Interface edits in a minibinder against a bacterial isoleucine patch protein

The target was a bacterial carbonic anhydrase or acetyltransferase of the isoleucine patch superfamily.

Target sequence: MIYQFLDSKPFYGPSNFIAPSADIIGDVHLGEESSVWFNCTIRGDVNFIRIGKRSNVQDNTCIHVMNQTGPTIIGDQVTIGHQAMLHGCTVRDRVLIGMSVTVLDKAVIESDCIIGAGSLVTPGKVMPSGWLCMGRPAKPVRKLTDEERTSVIEYSDNYVKYSRTYLRLDTYDTNPFYKKQTE

Starting binder sequence: GVEINQDFDDPKIREYLEGIAEYAENGDYKNALALARFLVDDFPDSGDKRLKKLRELAKNSEIFKDTSLDEEKYSEEEFREEAEKVIEILKQ

All structures and binding effects were computed rather than measured.

1. K30->R and F38->H edited binder helix 2. K30 had paired with target E110 and touched V126, while F38 had rested on target M127, P128, K139 and P140. Carrying both edits, the binder was predicted to bind better than the start, and became the working design. R30 kept the salt bridge, H38 retained P140 and hydrogen-bonded to the target V126 backbone, and binder D41 and D42 reached target K125 and K139. The new polar contacts may have helped, though neither edit was tested alone.

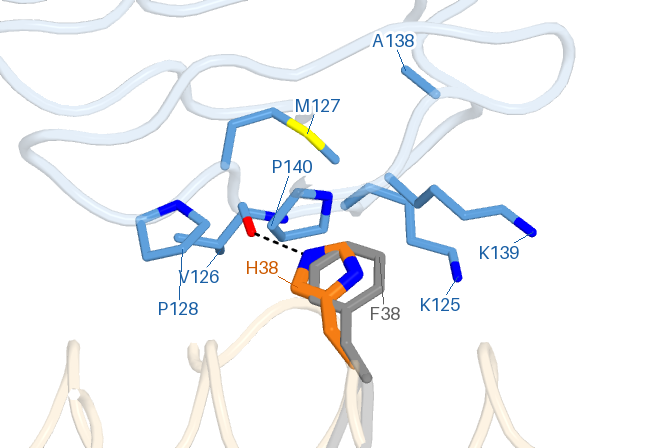
F38->H near target V126 and P140, with the old side chain gray, the new one orange and target residues blue. These views use one predicted model apiece and draw its polar contacts as dashes; the text goes by what most predictions agree on, which may be fewer bonds.

2. Y16->R and N31->Y altered helices 1 and 2. Y16 had lain against target W131 and P140 and hydrogen-bonded to the P140 backbone; N31 had touched target E110 and bonded to the S129 backbone. Against the working design, the computed outcome was strongly negative. No reliable complex emerged, perhaps because arginine suited the nonpolar surface poorly or tyrosine was too bulky at 31.

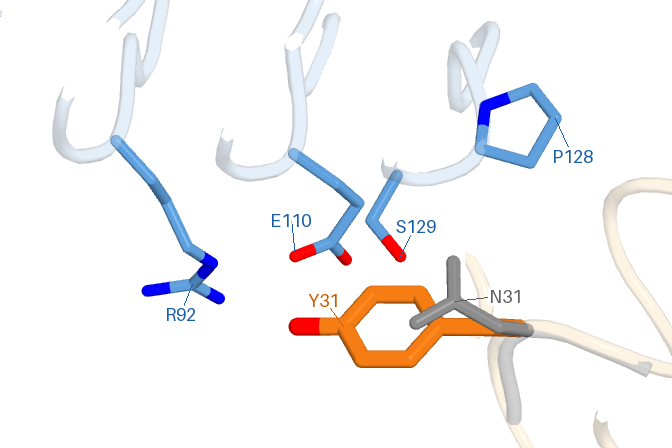
N31->Y, overlaid on the earlier pose, near target E110 and S129.

3. S68->Y changed a loop residue whose backbone bonded to that of target G124; E82->M changed a helix 4 residue without lasting target contact. Incorporating both was predicted to reduce affinity. Y68 leaned on target K106 and G124 but lost the hydrogen bond, possibly a poor exchange. M82 stayed out of contact.

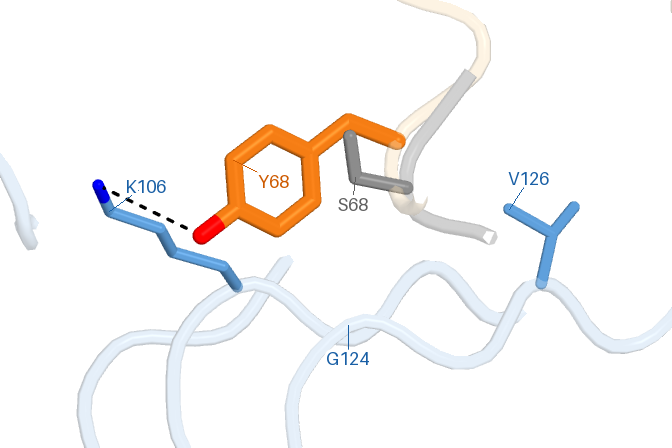
S68->Y near target K106, G124 and V126.

4. E3->K altered a loop residue outside the interface, and H38->N replaced the histidine meeting target V126 and P140. When introduced, the pair had essentially no effect on modelled binding and was not kept. N38 preserved both contacts and added a hydrogen bond to target K125, suggesting that an amide could stand in for histidine here.

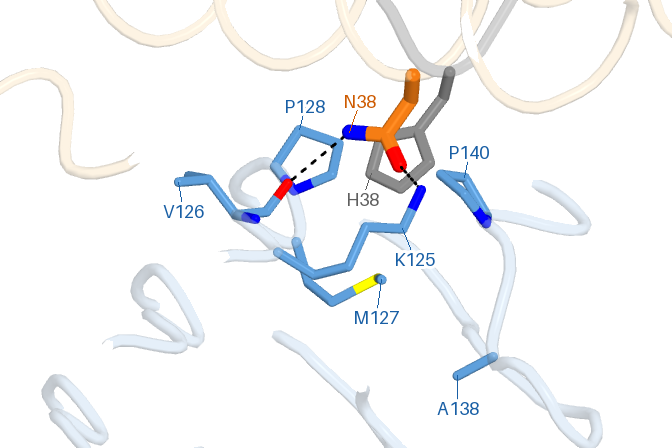
H38->N near target K125, V126 and P140.

5. Y16->F removed the hydroxyl from the tyrosine bonded to the target P140 backbone, and D42->H replaced a helix 2 acid touching target K139. In the model, this variant performed far worse than the working design. Its placement was uncertain. Since the ring remained, the hydroxyl may have mattered, although losing the acid beside a lysine could also have contributed.

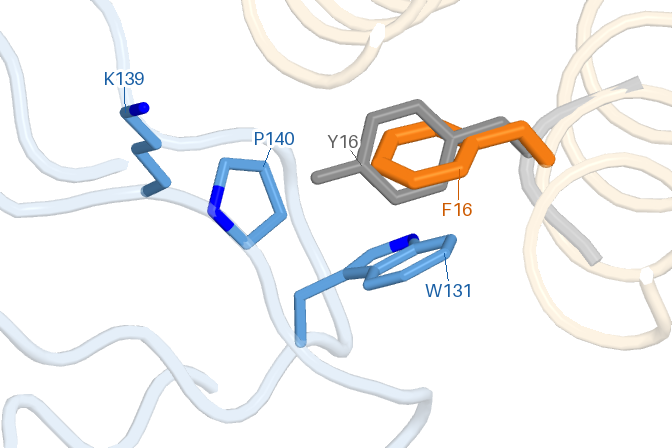
Y16->F near target W131, K139 and P140.

6. L35->E and D41->M edited helix 2, where L35 had nestled among target P128, W131 and P140, and D41 had paired with target K125. The pair was predicted to be highly detrimental relative to the working design. No dependable binding mode was found. Burying a carboxylate among nonpolar rings was a plausible cost, as was losing the salt bridge.

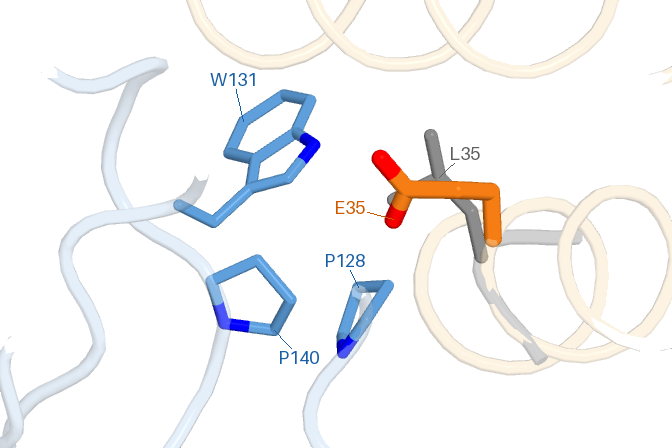
L35->E, overlaid on the earlier pose, near target P128, W131 and P140.

7. E15->Q and Y23->L edited helix 1. E15 had lain along target W131, R142 and K143, bonding to the K143 backbone; Y23 had touched target P128 and bonded to W131 and the S129 backbone. With these edits, the binder was expected to bind far worse than the working design. It could not be placed reliably. Leucine cannot make tyrosine's hydrogen bonds, a possible cause alongside the lost charge at 15.

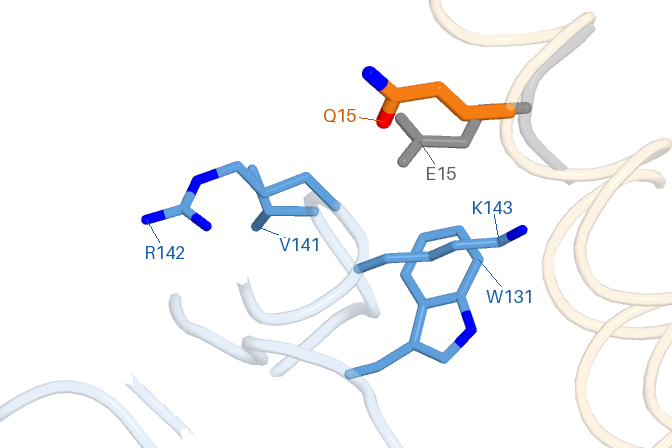
E15->Q near target W131, R142 and K143.

8. Y16->L replaced the tyrosine on target W131 and P140, and E22->L replaced the helix 1 acid paired with target K143. The computed outcome was strongly negative for binding. The complex was left unresolved, plausibly because leucine could supply neither the hydrogen bond nor the salt bridge.

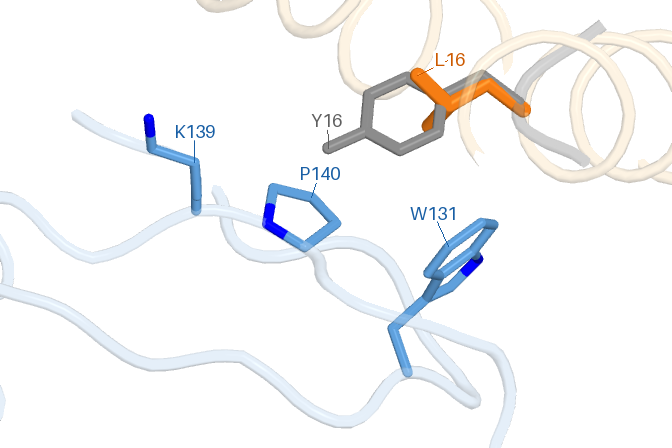
Y16->L, overlaid on the earlier pose, near target W131 and P140.

9. G19->Y enlarged a helix 1 residue that grazed target K143; R30->I replaced the arginine paired with target E110 near the like-charged R92. Incorporating both was predicted to reduce affinity sharply. No trustworthy arrangement resulted. Tyrosine may have crowded a tight gap, or the lost salt bridge may have outweighed any relief from repulsion.

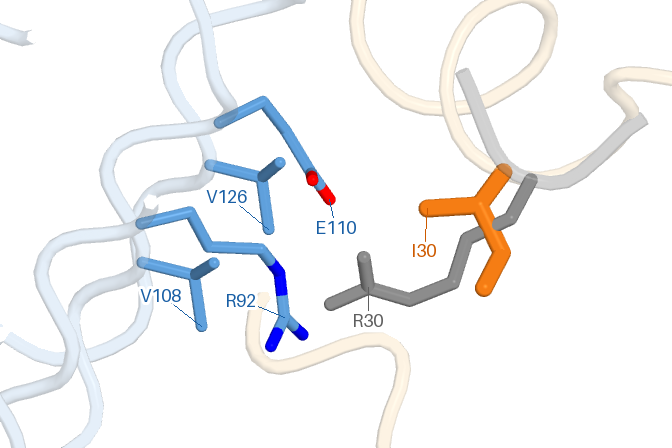
R30->I near target R92, E110 and V126.

10. A32->L and D42->E edited helix 2, where A32 had no persistent target contact and D42 touched target K139. When introduced, they improved predicted binding, and both entered the working design. E42 formed a salt bridge with target K139, probably through its longer reach, and binder L69 met target V126. L32 remained off the interface, but an indirect contribution could not be excluded.

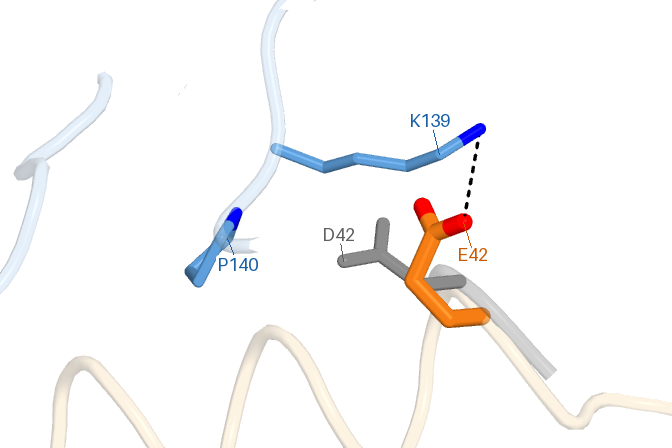
D42->E near target K139 and P140.

11. Y23->F edited the tyrosine that touched target P128 and bonded to the S129 backbone; L33->A shortened a helix 2 residue outside the interface. The variant performed worse than the new working design in the model. F23 touched target P128 and S129 without the hydrogen bond, a likely cost, though A33 might also have loosened the binder's fold.

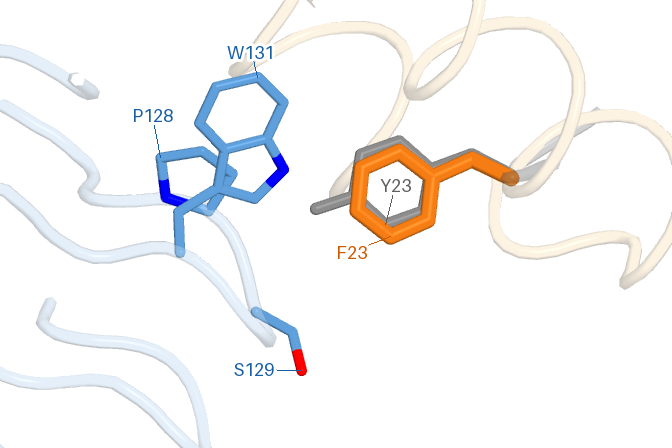
Y23->F near target P128, S129 and W131.

12. E22->K reversed the charge paired with target K143, while Y23->F again removed the hydroxyl beside target S129. The pair was predicted to be detrimental relative to the working design. K22 made no stable target contact, and F23 again lacked the hydrogen bond. The repeated decline pointed to the hydroxyl, although the broken salt bridge may have shared responsibility.

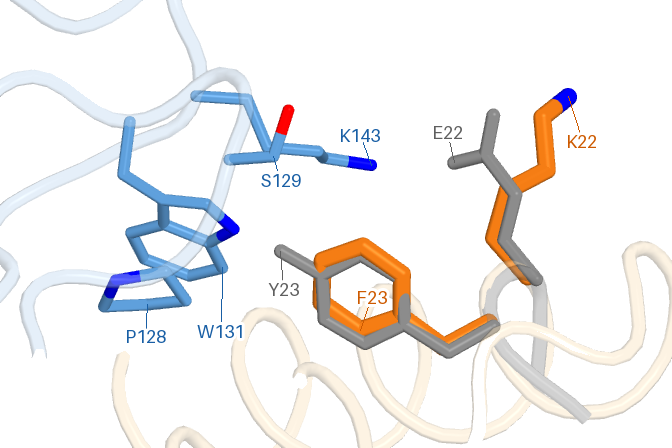
Y23->F and E22->K near target P128, S129 and K143.

13. N31->F replaced the amide that touched target E110 and bonded to the S129 backbone; L69->M changed a loop residue resting on target V126. Carrying both, the binder was predicted to bind far worse than the working design. Its position was poorly defined. As in variant 2, a large ring at 31 may have fitted badly into a small polar site.

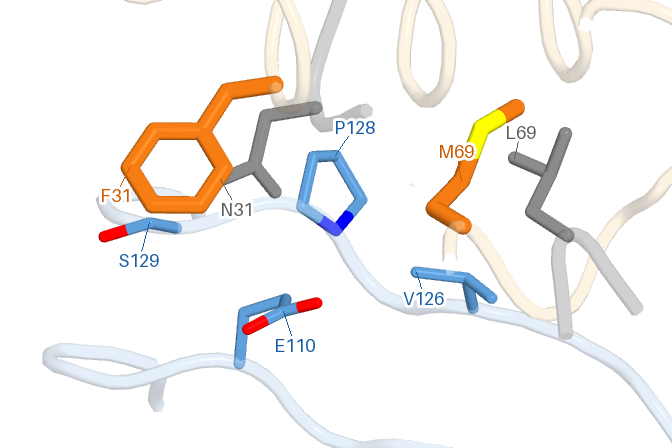
N31->F and L69->M near target E110, V126 and S129.

14. Y23->F and H38->N replaced side chains bonded to the target backbone at S129 and V126, respectively. The computed outcome was strongly negative against the working design. F23 touched only target P128, N38 bonded as in variant 4, and binder S68 lost its bond to target G124. Binder E15 and N31 also lost some packing. These losses may have accumulated, but did not clearly explain so large a decline.

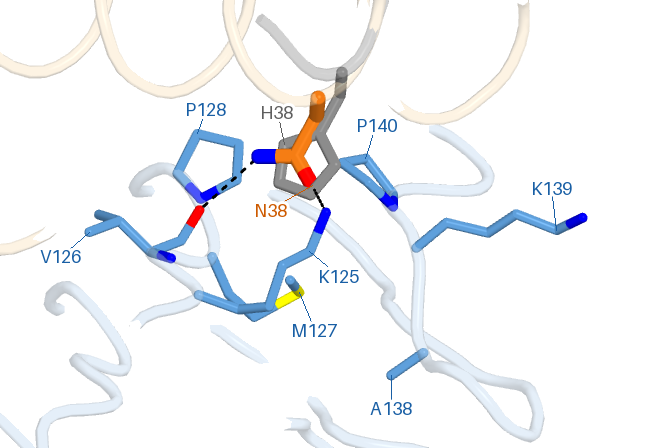
H38->N near target K125, V126 and P140.

15. E15->P replaced the glutamate lying along target W131, R142 and K143, and L35->K replaced the leucine among target P128, W131 and P140. Incorporating both was expected to reduce affinity greatly. The model settled on no credible complex. Proline may have distorted helix 1, and the result, like variant 6, was consistent with charge being unwelcome at 35.

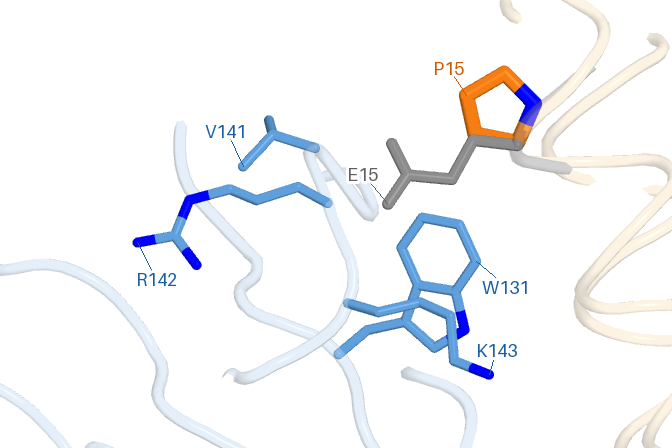
E15->P, overlaid on the earlier pose, near target W131, R142 and K143.

16. Y16->V replaced the tyrosine meeting target W131 and P140, and S68->P changed the loop residue bonded to target G124. When introduced, they severely impaired predicted binding. The binder's orientation was undetermined. Valine lacks tyrosine's reach and hydroxyl, while proline restricts the backbone and lacks an amide hydrogen, so either could have broken a hydrogen bond.

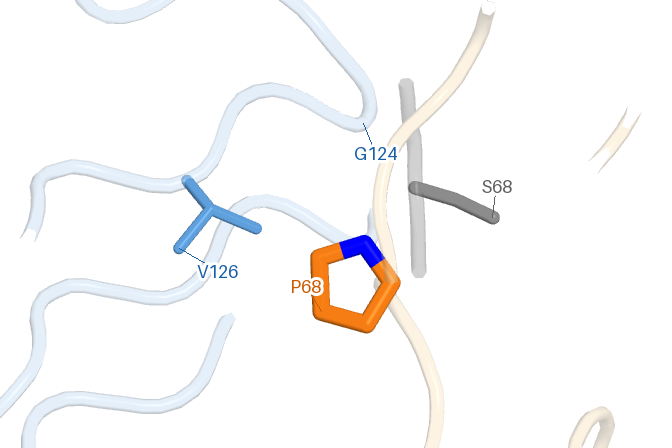
S68->P near target G124 and V126.

17. K59->E changed a helix 3 residue outside the interface, and T67->D changed a loop residue that brushed target G124, K125 and V126. The variant was modelled as performing on par with the working design and was not kept. D67 met target G124, binder H38 reached target M127, and binder S68 bonded to the target K106 backbone; E59 stayed out of contact. Why the added contacts brought no gain was unclear.

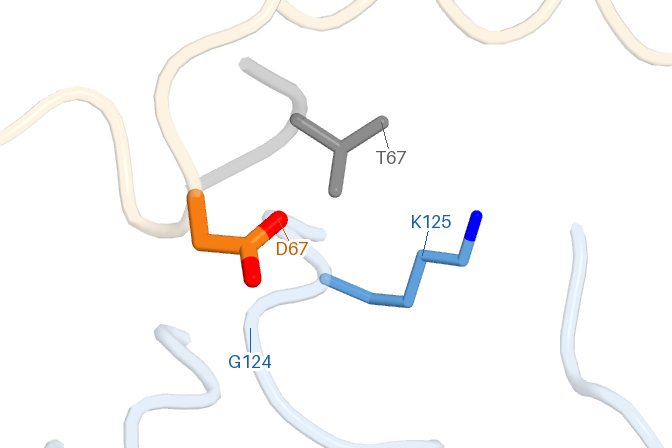
T67->D near target G124 and K125.

The best design was variant 10, which carried K30->R, A32->L, F38->H and D42->E. Its interface was modelled with confidence, and it was predicted to bind far better than the start.

Final binder sequence: GVEINQDFDDPKIREYLEGIAEYAENGDYRNLLALARHLVDEFPDSGDKRLKKLRELAKNSEIFKDTSLDEEKYSEEEFREEAEKVIEILKQ

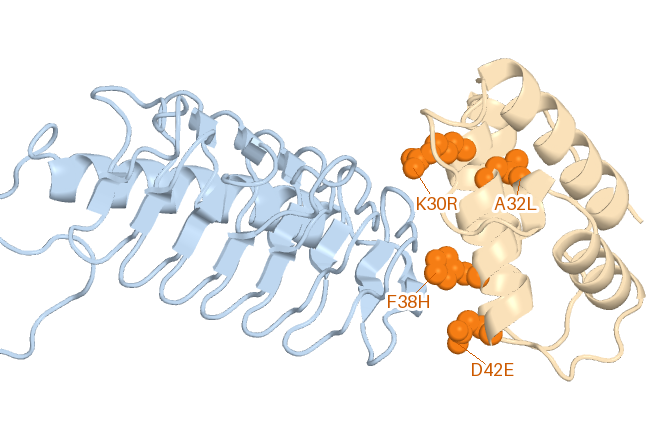
The final complex, with the target pale blue, the binder pale orange and side chains that differ from the start as orange spheres.

Because edits came in pairs, preferences at single positions remained inferences. The predictions favored a nonpolar binder L35 against target P128, W131 and P140, surrounded by hydrogen bonds to the target backbone. These came from binder E15, tyrosines at 16 and 23, a small amide at 31, histidine at 38 and the main chain of S68. At the rim, they favored complementary charges: binder E22, R30 and E42 facing target K143, E110 and K139, respectively. They disfavored variants that replaced either tyrosine, even with phenylalanine, or that placed charge at 35, an aromatic ring at 19, 31 or 68, or proline at 15 or 68.